Redesigning a minibinder for the ribonuclease P protein

The target was the protein component of ribonuclease P from Bacillota.

Target sequence: MACGRIKKSWEFKHTYRYGKTLVSRSVVIYFCTNKICINRIGFSISKKVGKSVKRHRIKRVYREAFCHIQGMIKQGFDFVLIARAPAVEMDYHRAKEELLYLCRKGRLLKQRELND

Starting binder: MKQKERAIELFLAMIEAGERFLEEAESRKLSREDKRDLKEKLKAQIIVIEDEAEDFKEDSKDGDSKEPVEVARARVERYKKEVSEFLDDLDRRQ

Nothing was tested at the bench; all structures and effects on binding are a model's predictions.

The first step made two changes in the binder's first helix, A13E and M14I. The starting design, which served as the template, could not be placed reliably on the target, so neither old residue had known partners. Following these changes, the complex showed impaired predicted binding. The variant had no dependable pose either, leaving no contacts to explain the loss.

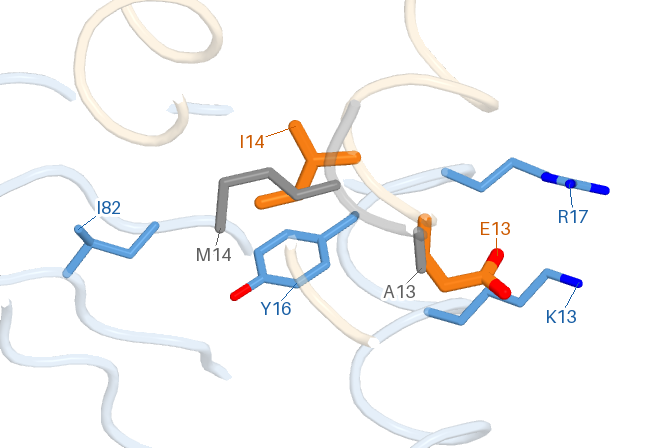
A13E and M14I near target K13, Y16, R17 and I82, with old side chains in gray, new ones in orange and target residues in blue. The close-ups each come from a single predicted structure, whose polar contacts are dashed; some don't hold up in repeat predictions, and the text doesn't count them.

Next came R6E and L10Q, on the same helix and likewise without assignable contacts. Set against the template, this variant was predicted to be an equivalent binder. Reversing a charge and making a hydrophobic position polar did not settle its placement, and neither change was kept.

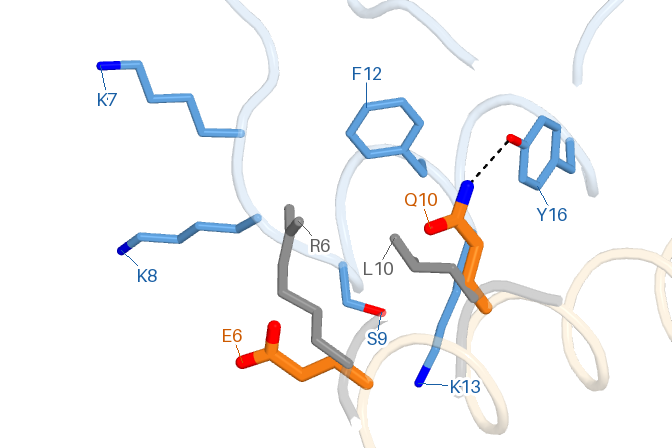
R6E and L10Q with target K7, K8, S9, F12, K13 and Y16.

R6E was then tried alone. Predicted affinity stayed about the same, and the pose remained uncertain. Together with the previous step, this suggested that neither R6E nor L10Q mattered much in the starting design.

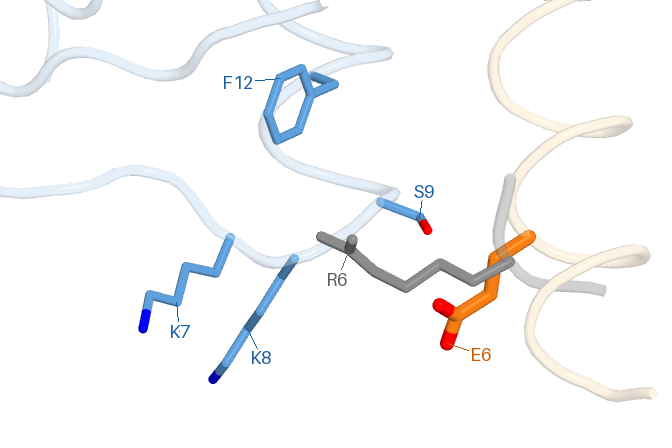
R6E with target K7, K8, S9 and F12.

D51Y and D55N replaced two aspartates of the binder's second helix, neither with an established partner. Grafting them onto the template loosened its modelled grip on the target. Giving up negative charge may be costly against so basic a protein, but without a trustworthy pose that was only a guess.

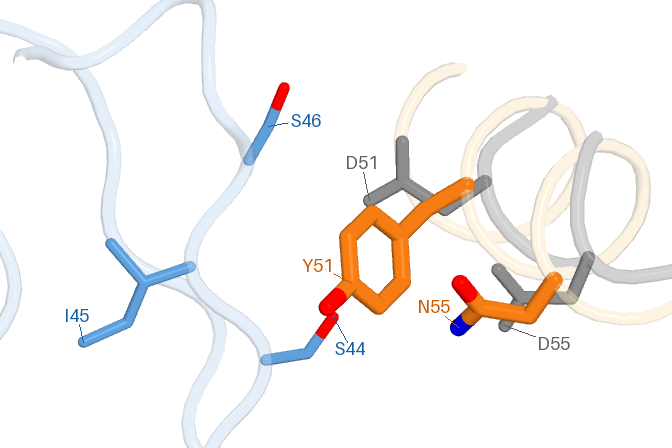
D51Y and D55N with target S44, I45 and S46, the old binder laid onto the new pose.

E9H and V48Y altered one position on each helix, again with no known contacts to lose. The computed outcome was negative for binding. The pair removed an acid and enlarged a compact hydrophobic side chain, but no clear interface emerged to show which mattered.

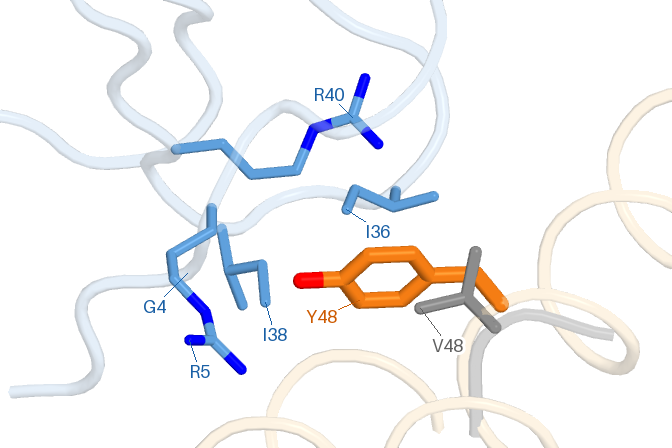
V48Y with target G4, R5, I36, I38 and R40, the old binder laid onto the new pose.

A13R and E52D lengthened a side chain on the first helix and shortened one on the second, both still unplaced. This variant was expected to bind more weakly than the template, and its pose stayed unresolved. Binder position 13 had now carried either charge in an unfavorable pair, though never alone.

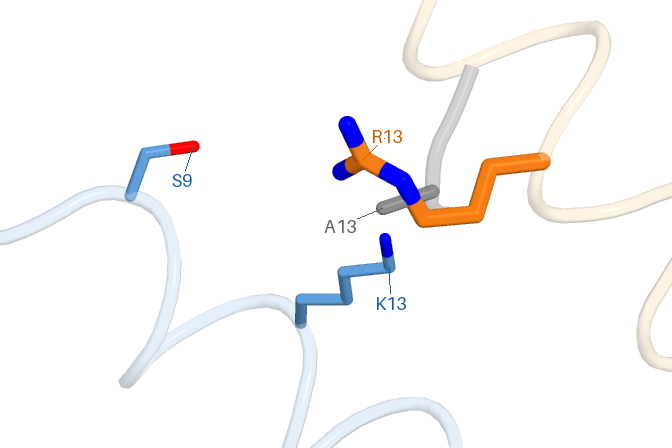
A13R with target S9 and K13.

E9T and K41L each removed a charge, on the first and second helix respectively, where no partners could yet be named. Following the two changes, modelled binding was impaired. There was still no credible interface from which to read a cause.

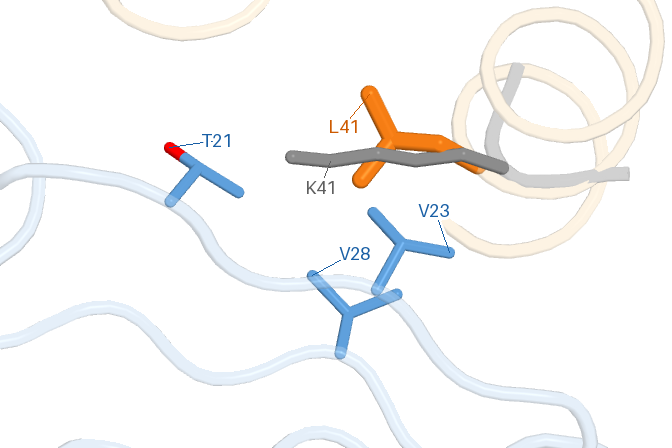
K41L with target T21, V23 and V28, the old binder laid onto the new pose.

E9K and D55Y returned to two of the binder's unplaced acidic residues. The variant was predicted to bind about as well as the template, again without a firm pose. Since two acids could go at no apparent cost, net charge alone seemed a poor explanation for the earlier losses. The starting design remained the template.

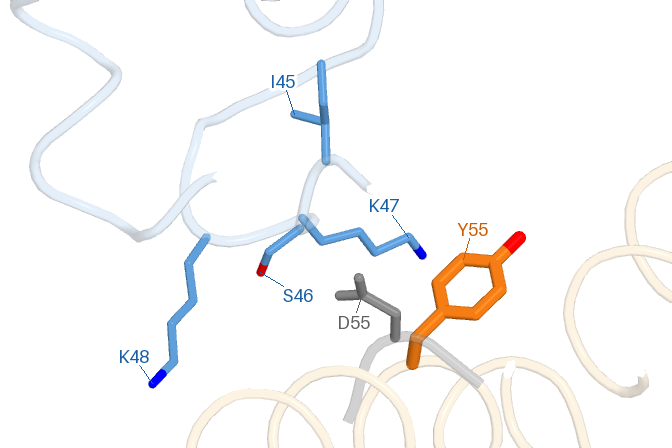
D55Y with target I45, S46, K47 and K48.

L10F, on the first helix, was paired with E52R, on the second; neither old residue had defined contacts. Predicted affinity went up, and the pair became part of the template. The binder now had a credible pose. Its F10 lay against target Y16 and I82, while its R52 hydrogen-bonded to target S44 and rested on S46. An aromatic ring on a hydrophobic patch and a long donor reaching a serine could plausibly anchor both helices, although the credit could not be divided between them.

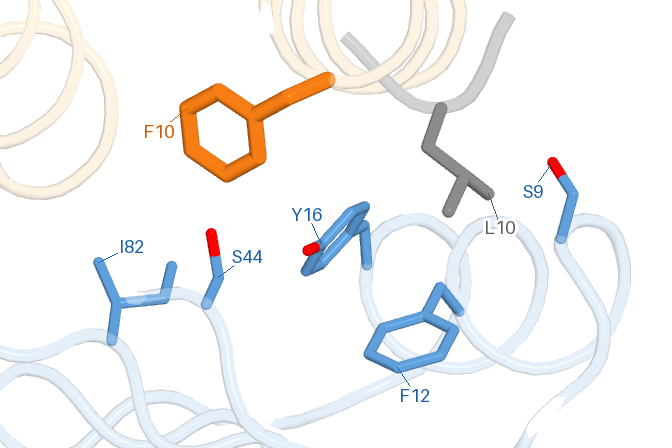
L10F with target S9, F12, Y16, S44 and I82.

I47E changed a second-helix isoleucine that only grazed R84, in a target loop. Grafting it onto the template improved the predicted grip, and it was carried forward. E47 formed a salt bridge with R84, probably a better use of an arginine neighbor than a glancing hydrophobic contact. The pose also shifted, so the gain may not have been purely local. Binder F10 left target I82 and picked up S9 and F12, and binder R6 came against S9. Binder E9 lost its hydrogen bond to target S9, and binder R20 its packing on target R17.

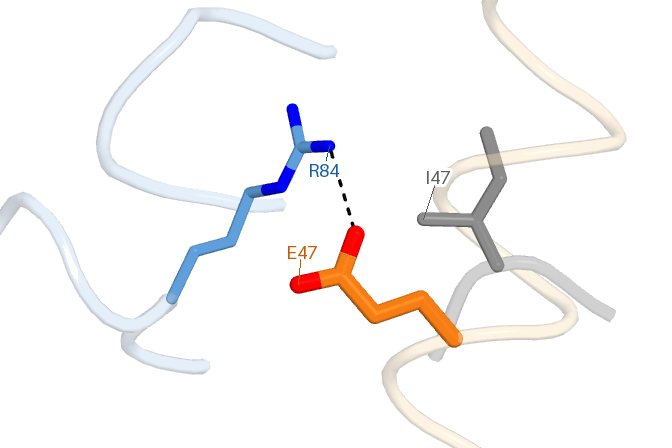
I47E with target R84.

Q45G removed a second-helix side chain that hydrogen-bonded to Y30, on a target strand. The computed effect on binding was negative, and Q45 stayed. Glycine scarcely reached Y30, and binder D51 also lost its packing against target K48. The missing hydrogen bond was one likely cost; glycine's tendency to destabilize a helix may have been another.

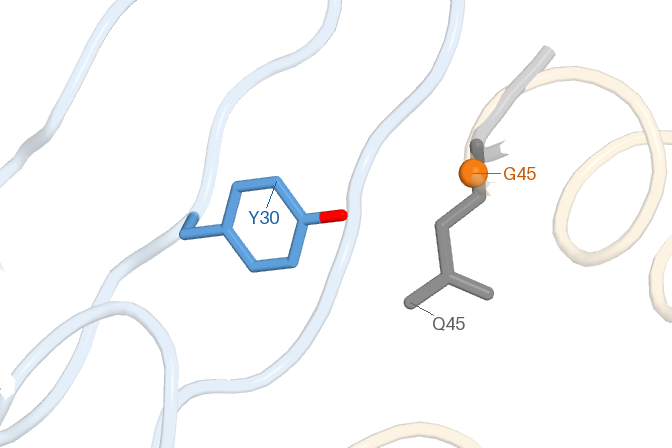
Q45G with target Y30.

R20P and A44M came together. Binder R20, on the first helix, had hydrogen-bonded to the backbone of target R17, and binder A44, on the second, had sat against target V23. The variant was predicted to bind far more weakly than the template, and was dropped. It no longer had a reliable pose. Proline cannot supply arginine's hydrogen bond and tends to break helices, while methionine may have been too large for the space beside V23. Either could have been responsible.

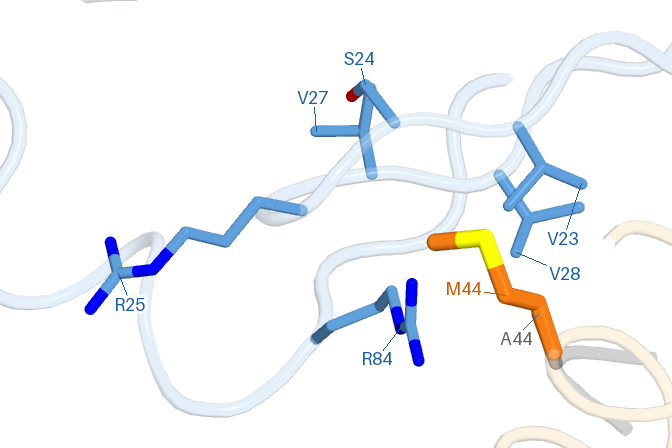
A44M with target V23, S24, R25, V27, V28 and R84, the variant laid onto the earlier design's pose.

F10Q revisited the binder phenylalanine, which now lay along a target helix against S9, F12, K13 and Y16. Following this change, the complex showed greatly improved predicted binding, and the variant became the template. Q10 kept the packing on F12, K13 and Y16 and added a hydrogen bond to S9. Binder A13 gained contact with target K13, and binder Q45 with target T21, while binder M14, A17 and K41 lost packing on target Y30, R17 and T21, respectively. Glutamine probably suited this partly polar site because it could both lie against the rings and bond to the serine. The same residue had brought no apparent benefit in the starting design, so its value seemed to depend on the rest of the binder already holding it in place.

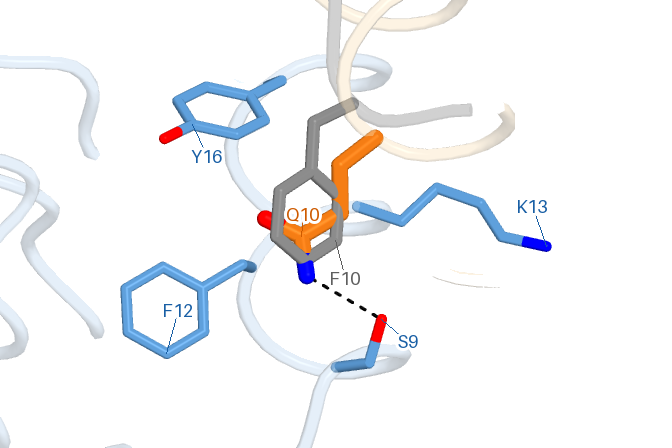
F10Q with target S9, F12, K13 and Y16.

R6E was tried again, now that the binder's arginine rested against target S9. Compared with the template, the variant was an equivalent binder in the model, and R6 was retained. E6 touched S9 just as arginine had, and binder K41 gained a hydrogen bond to the backbone of target T21. As in the earlier attempts, the charge at position 6 appeared to matter little.

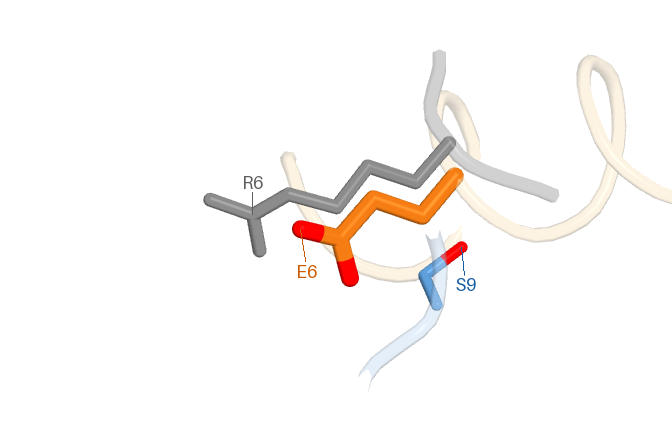
R6E with target S9.

R52F replaced the second-helix arginine that hydrogen-bonded to target S44. Predicted affinity stayed about the same, so the template kept R52. F52 spread over target S44, I45, S46 and I82. Binder M14 gained packing on target Y30 and I82, and the backbone of binder D51 made a hydrogen bond to target S46. Against that, binder Q45 lost its bond and packing with target T21, and binder V48 left target V28. The gains and losses seemed to cancel, suggesting that position 52 could work through either hydrogen bonding or broad packing, without needing a positive charge.

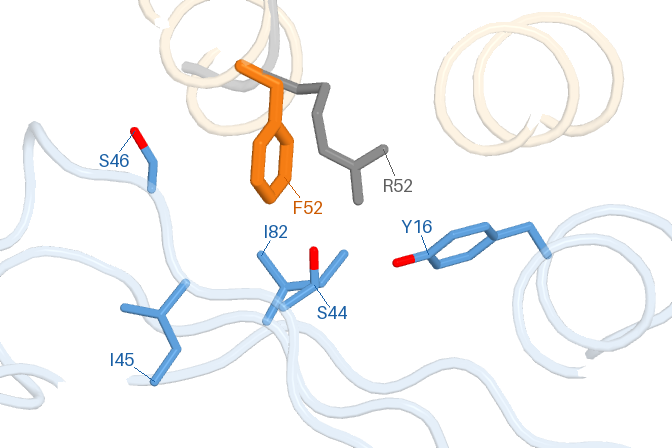
R52F with target Y16, S44, I45, S46 and I82.

I15L and A17N both fell on the first helix. Binder I15 had no consistent target contact, and A17 only brushed target Y16 and Y30. Grafting the pair onto the template tightened its predicted grip, and both were kept. L15 still had no stable partner, but N17 hydrogen-bonded to the backbone of target Y16, R17 and G19 and lay against Y30. Binder M14 also regained Y30, while binder D51 and D55 lost packing on target K48 and K47, respectively. The asparagine's amide looked well suited to the exposed backbone where the target helix runs into a loop. That made it the likelier source of the gain, though it was never tested without I15L.

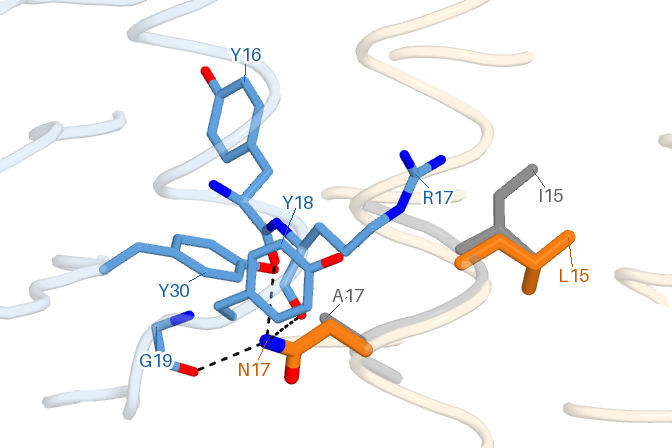
A17N and I15L with target Y16, R17, Y18, G19 and Y30.

A13D and N17D put two acids on the first helix. Binder A13 had nestled against target K13, Y16 and R17, and N17 had made the backbone bonds just described. The computed outcome was strongly negative for binding, and the pair was not kept. The pose became unreliable, despite the basic target residues nearby. Aspartate cannot donate hydrogen bonds to backbone carbonyls as asparagine can, and position 13 may have had little room for anything larger than alanine. That would fit the earlier losses with glutamate and arginine there, but none of these steps isolated the position.

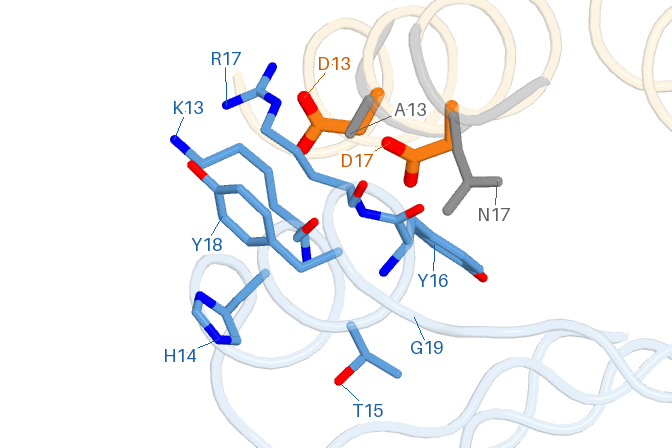
A13D and N17D with target K13, Y16, R17, Y18 and G19, the variant laid onto the earlier design's pose.

The best design overall carried L10Q, I15L, A17N, I47E and E52R relative to the start. It was predicted to bind far better than the starting design, with a confidently modelled interface.

Final binder: MKQKERAIEQFLAMLENGERFLEEAESRKLSREDKRDLKEKLKAQIEVIEDRAEDFKEDSKDGDSKEPVEVARARVERYKKEVSEFLDDLDRRQ

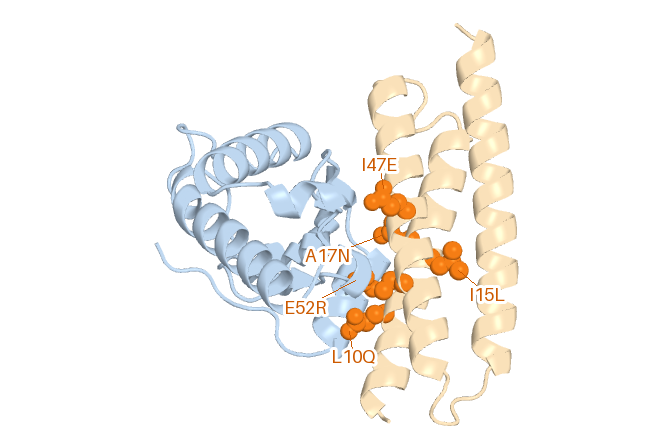
The whole final complex, with the target in pale blue, the binder in pale orange and side chains that differ from the start as orange spheres.

The predictions favored a binder whose first helix met the target's S9 to G19 stretch with neutral amides and close packing. The best supported choices in the binder were glutamine at 10, bonding to target S9 while lying on F12, K13 and Y16, and, on the second helix, glutamate at 47, paired with target R84. Asparagine at binder 17, bonding to the target backbone, was also favored. Binder 52 accepted arginine, which finally bonded to target Y16 and S44, or a broadly packing phenylalanine, while binder 6 tolerated either charge.

Other parts of the modelled interface were not tested singly. Binder A13 fitted against the target helix, M14 covered target Y16 and Y30, K41 and A44 met target V23, and V48 lay on target V28 and I82. Binder R20 bonded to the backbone of target R17, and binder E9, E16, D37 and D51 formed salt bridges with target K13, R17, K105 and K48, respectively. The predictions argued against glycine at binder 45 and, less certainly because they came in pairs, against charge at 13, aspartate at 17, proline at 20 and extra bulk at 44 or 48. On this basic target, they favored acids placed opposite a specific lysine or arginine over negative charge added indiscriminately.